Antibody variants against a DNA repair methyltransferase

The target was methylated-DNA--[protein]-cysteine S-methyltransferase, which repairs DNA by moving an alkyl group from guanine onto one of its own cysteines. The site spanned helices and loops, mixing small, partly nonpolar side chains with charged ones.

Target sequence: MTVKFQEAVLNRVKQIPKGKVTTYGEIARVITGTVTAARAVGQAVARNQYPIIIPCHRVVRSSGDLGGYSLGLDKKIGLLSAEGIEIIGGKILNFEQVLFLFQEKNKRRKSSCVLIRSL

Starting antibody Fv: VH: QVQLVQSGAEVKKPGSSVKVSCKASGYTSPSADDNWVRQAPGQGLEYLGIIYPYDGTANYNEKFKGRVTITADKSTSTAYMELSSLRSEDTAVYYCARTQPDKDNDHYGVHVWGQGTMVTVSS VL: DVVMTQSPLSLPVTLGQPASISCRSSQSAEHEYGLTFLYWFQQRPGQSPRRLIYQVSNRDSGVPDRFSGSGSGTDFTLKISRVEAEDVGVYYCMQERSGLYTFGQGTKLEIK

Nothing was tested at the bench: the structures and all effects on binding came from a model. Antibody residues carry HC (heavy chain) or LC (light chain), and unprefixed residues belong to the target. Numbering is sequential along each chain.

At the start, both chains met the target's stretch from I31 to T36. HC loops also reached E26, R29, R39, R61, S62 and L101, while the LC lay against K4, F5 and A8. Each mutant was compared with the parent sequence, the best design up to that point.

1. Three HC mutations, P to G at position 30, P to A at 101 and D to I at 106, were together predicted to weaken binding greatly. HC P30 had rested on L101, HC P101 on V35 and S62, and HC D106 had hydrogen-bonded to the S62 backbone. The mutant could not be placed reliably. Losing two prolines may have loosened the loops, and an isoleucine side chain cannot form that bond.

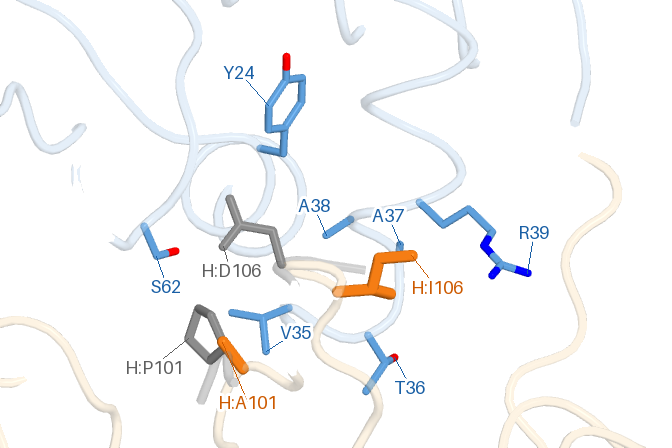
HC D to I at 106 and P to A at 101, overlaid on the parent pose near V35, R39 and S62, with old side chains gray, new ones orange and target residues blue. Here and below, any dashes link polar atoms that lie close in one sampled model; only those that persist from model to model count as bonds in the text.

2. With HC K to H at position 103 and LC Y to L at 33, predicted binding was far weaker. HC K103 had only grazed S63, whereas LC Y33 had covered K4, F5, A8 and I31. No dependable pose emerged. The lost ring was the likelier cause, though it was not tested alone.

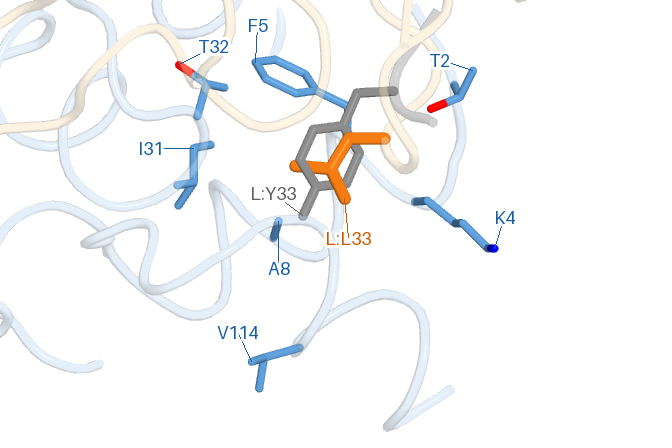
LC Y to L at 33, beside K4, F5, A8 and I31.

3. Combining HC S to D at position 31, HC Y to R at 54 and LC E to D at 32 was expected to hurt badly. HC S31 had hydrogen-bonded to E26, HC Y54 had leaned on L101, and LC E32 had brushed T2 and K4. The new arrangement was uncertain, but an acid facing E26 and a charge facing leucine were plausible mismatches.

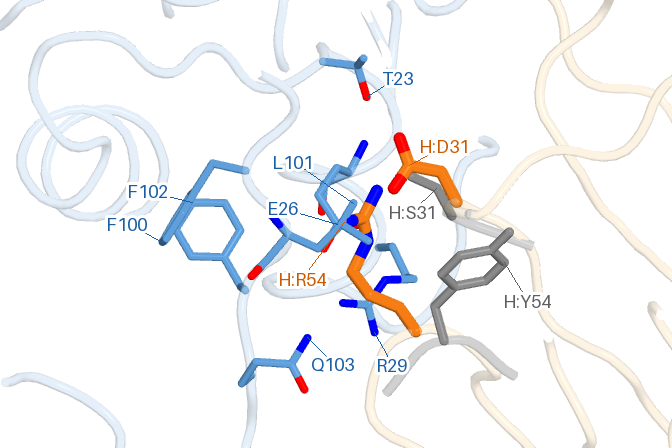
HC S to D at 31 and Y to R at 54, overlaid on the parent pose near E26, R29 and L101.

4. The mutant carrying HC G to A at position 109 and LC Y to W at 101 was predicted to bind more tightly and became the parent sequence. HC A109 met V35 and T36, where glycine had made no lasting contact; neither residue at LC 101 engaged the target steadily. The pose shifted, bringing HC T57 against E104 and LC E96 against T34, while packing on E26 and S62 was reduced. A methyl group plausibly suited the small nonpolar patch, but either mutation could have contributed.

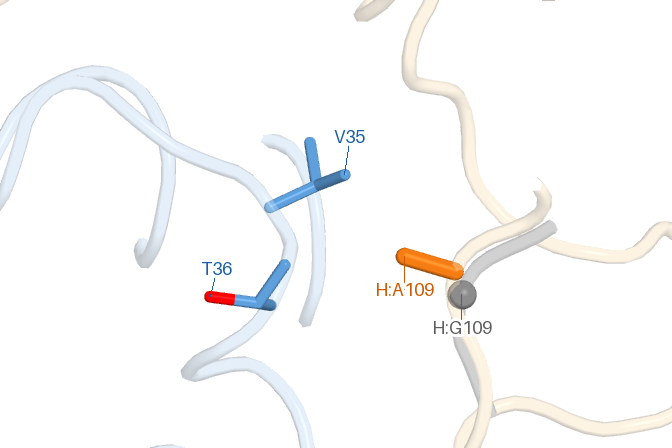
HC G to A at 109, beside V35 and T36.

5. HC D to L at position 33 with HC Y to K at 52 gave much weaker predicted binding. HC D33 had skimmed G33 and T34, while HC Y52 had lain against R29 and hydrogen-bonded to the G33 backbone. No trustworthy pose remained, perhaps because lysine removed the ring and put a positive charge beside arginine.

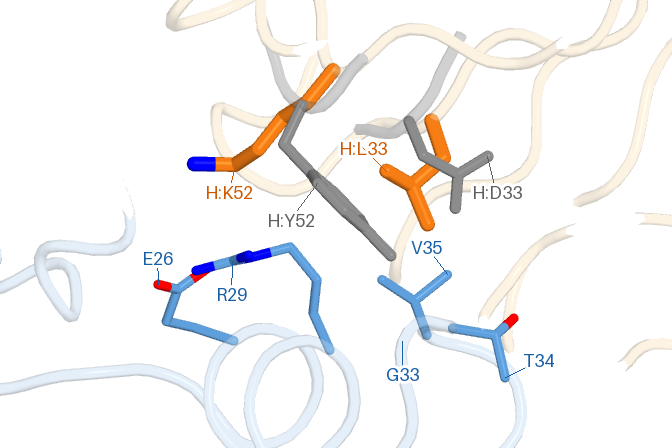
HC Y to K at 52 and D to L at 33, near R29, G33 and T34.

6. Mutating HC D to E at position 33, HC Y to P at 54 and HC T to A at 57 was expected to hurt severely. The original residues had lain near G33 and T34, on L101 and on E104, respectively. The mutant's placement was unresolved. Proline may have distorted the loop, but the three effects could not be separated.

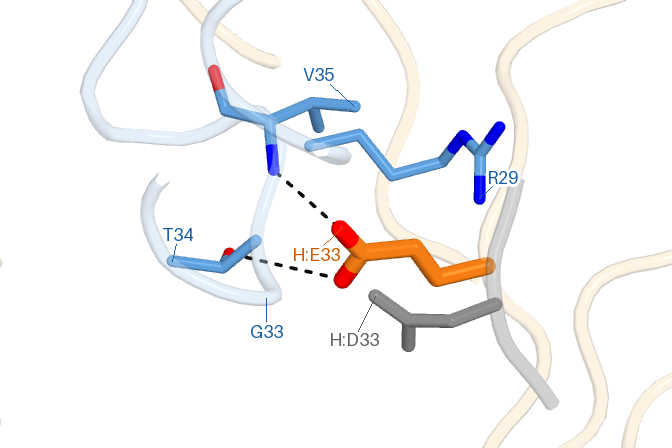
HC D to E at 33, near R29, G33, T34 and V35.

7. On its own, HC T to H at position 57 was predicted to make the antibody bind far more weakly. Histidine still touched E104, but HC D55 and HC D106 lost hydrogen bonds to the backbones of E104 and S62, and LC Q55 left T36. The bulkier ring apparently disturbed the wider fit, and new contacts with Y24, E26 and S62 did not compensate.

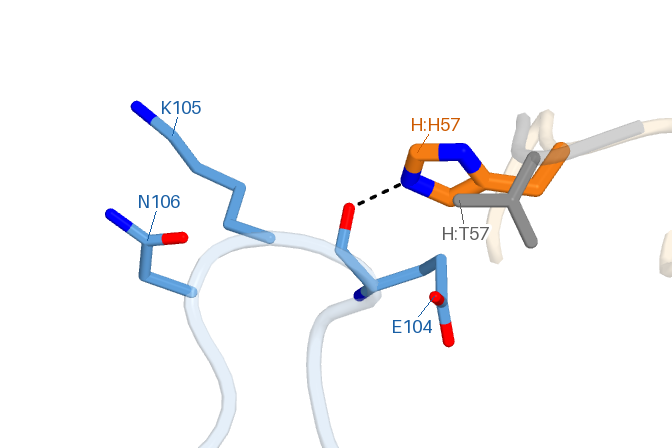
HC T to H at 57, beside E104, K105 and N106.

8. Predicted binding fell sharply with HC Y to F at position 52 and LC L to A at 35. HC Y52 had bonded to the G33 backbone, and LC L35 had touched F5. The complex could not be modelled with confidence. The missing hydroxyl, the smaller hydrophobic side chain or both may have been responsible.

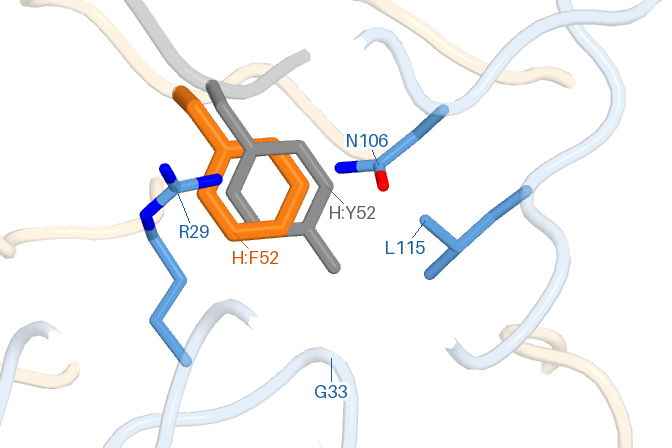
HC Y to F at 52, beside R29 and G33.

9. LC H to N at position 31 was expected to help, and this mutant became the parent sequence. Neither side chain held a steady target contact. Neighboring LC E32 settled against K4, while HC T57 left E104. The effect was presumably indirect, as the contacts did not clearly explain it.

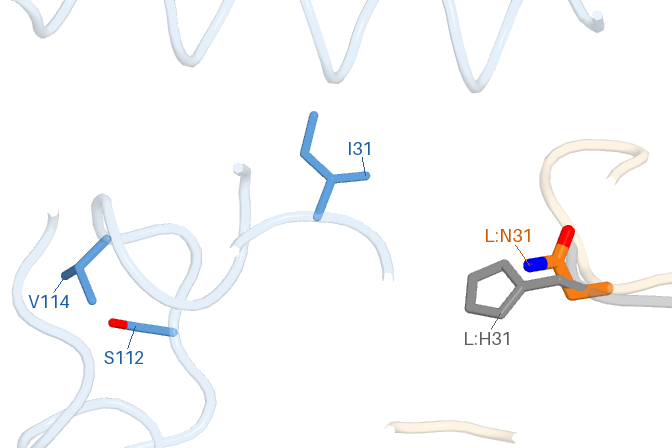
LC H to N at 31, with target I31, S112 and V114.

10. A mutant with HC Y to N at position 27 and HC D to Y at 33 was predicted to bind more weakly. HC 27 lost a glancing contact with S62. Unlike aspartate, HC Y33 pressed against R29, T34 and V35 and hydrogen-bonded to T34 and the V35 backbone, but HC A109 lost V35. Crowding or the loss of HC Y27 may have outweighed the added contacts.

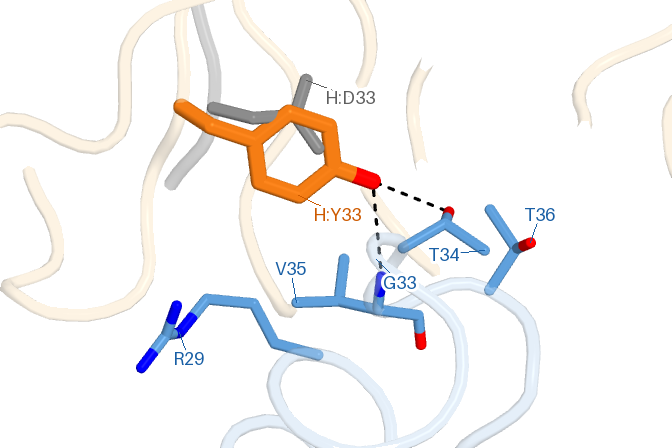
HC D to Y at 33, among R29, T34 and V35.

11. LC E to S at position 96 was expected to hurt. Glutamate had lain against T34, whereas serine made no stable contact, and LC F37 also slipped off A37. Serine was probably too short to reach the target.

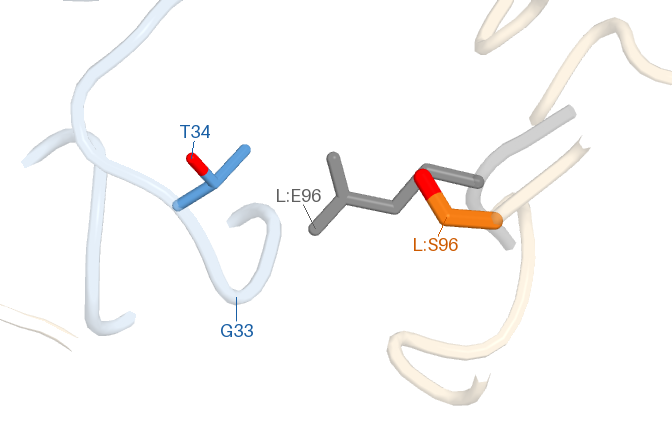
LC E to S at 96, near G33 and T34.

12. Together, HC T to L at position 99, HC H to F at 107 and LC L to F at 35 gave tighter predicted binding, and all three entered the parent sequence. HC L99 sat against V35, which threonine had scarcely reached. HC F107 kept the R39 contact and added Y24, A38 and R61, while LC F35 kept F5 and added T32, A37 and A40. HC A109 lost V35 and T36. Larger nonpolar side chains seemed to fill space over these small residues and arginine stems, although no single mutation could be credited.

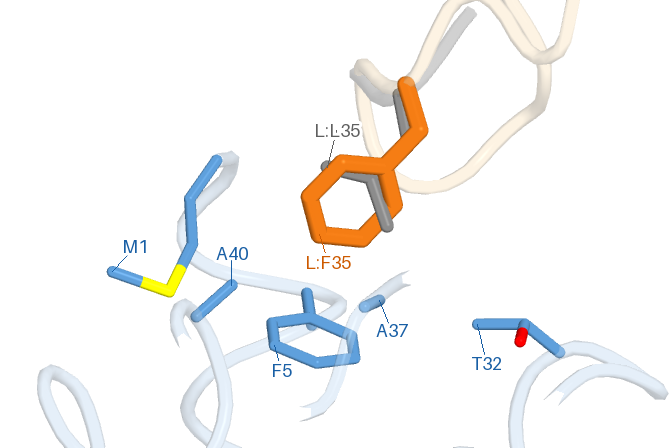
LC L to F at 35, among F5, T32, A37 and A40.

13. Pairing HC D to H at position 55 with LC F to L at 35 weakened predicted binding. Histidine exchanged the R29 salt bridge for hydrogen bonds to E26 and R29, and leucine retained only F5. HC F107 also left R61. Both the lost charge pair and the reduced packing could have mattered.

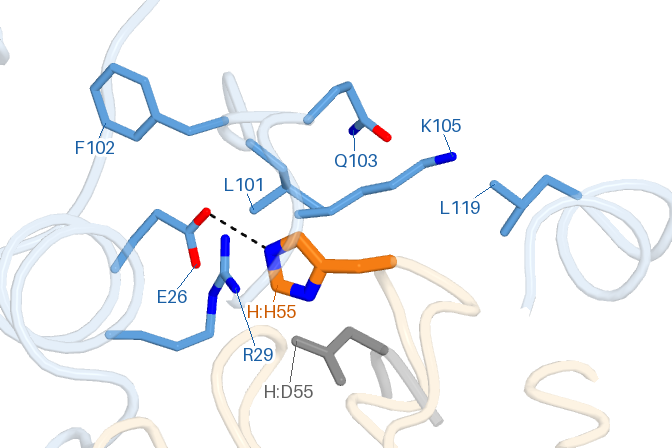
HC D to H at 55, near E26, R29 and L101.

14. After HC D to S at position 55 and LC E to N at 96, the antibody was predicted to bind more weakly. Serine hydrogen-bonded to E104 but gave up the R29 salt bridge, and asparagine lost T34. HC F107 again left R61. The result fitted a preference for acids at both positions, though HC 55 was never changed alone.

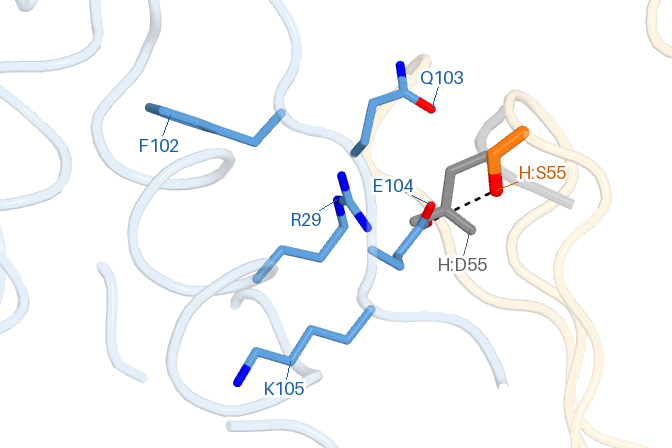
HC D to S at 55, near R29, Q103 and E104.

Mutant 12 was the best design overall, with a confidently modelled interface and much tighter predicted binding than the start. It carried HC L99, HC F107, HC A109, LC N31, LC F35 and LC W101.

Final sequence: VH: QVQLVQSGAEVKKPGSSVKVSCKASGYTSPSADDNWVRQAPGQGLEYLGIIYPYDGTANYNEKFKGRVTITADKSTSTAYMELSSLRSEDTAVYYCARLQPDKDNDFYAVHVWGQGTMVTVSS VL: DVVMTQSPLSLPVTLGQPASISCRSSQSAENEYGFTFLYWFQQRPGQSPRRLIYQVSNRDSGVPDRFSGSGSGTDFTLKISRVEAEDVGVYYCMQERSGLWTFGQGTKLEIK

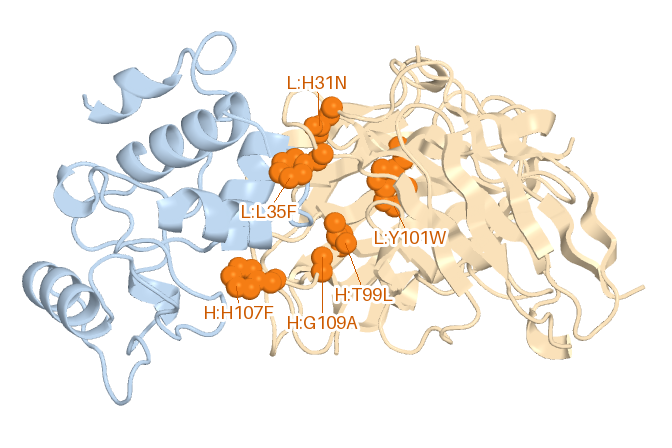
The final complex, with the target pale blue, the antibody pale orange and side chains that differ from the start as orange spheres.

The predictions favored broad nonpolar coverage: phenylalanine at HC 107 against Y24, A38, R39 and R61, leucine and proline at HC 99 and 101 over V35, and aromatic rings at LC 33, 35 and 37 around F5 and T32. HC P30 and HC Y54 covered L101. The favored polar contacts were HC S31 with E26, HC Y52 with the G33 backbone, and acids facing basic residues: HC D55 with R29, HC D106 with R61 and LC E32 with K4. Asparagine was preferred to histidine at LC 31.

Single mutations argued against histidine at HC 57 and against shortening LC E96. Combined mutations suggested, less directly, that a binder should avoid removing interface rings or prolines, breaking salt bridges, or placing like charges beside E26 and R29.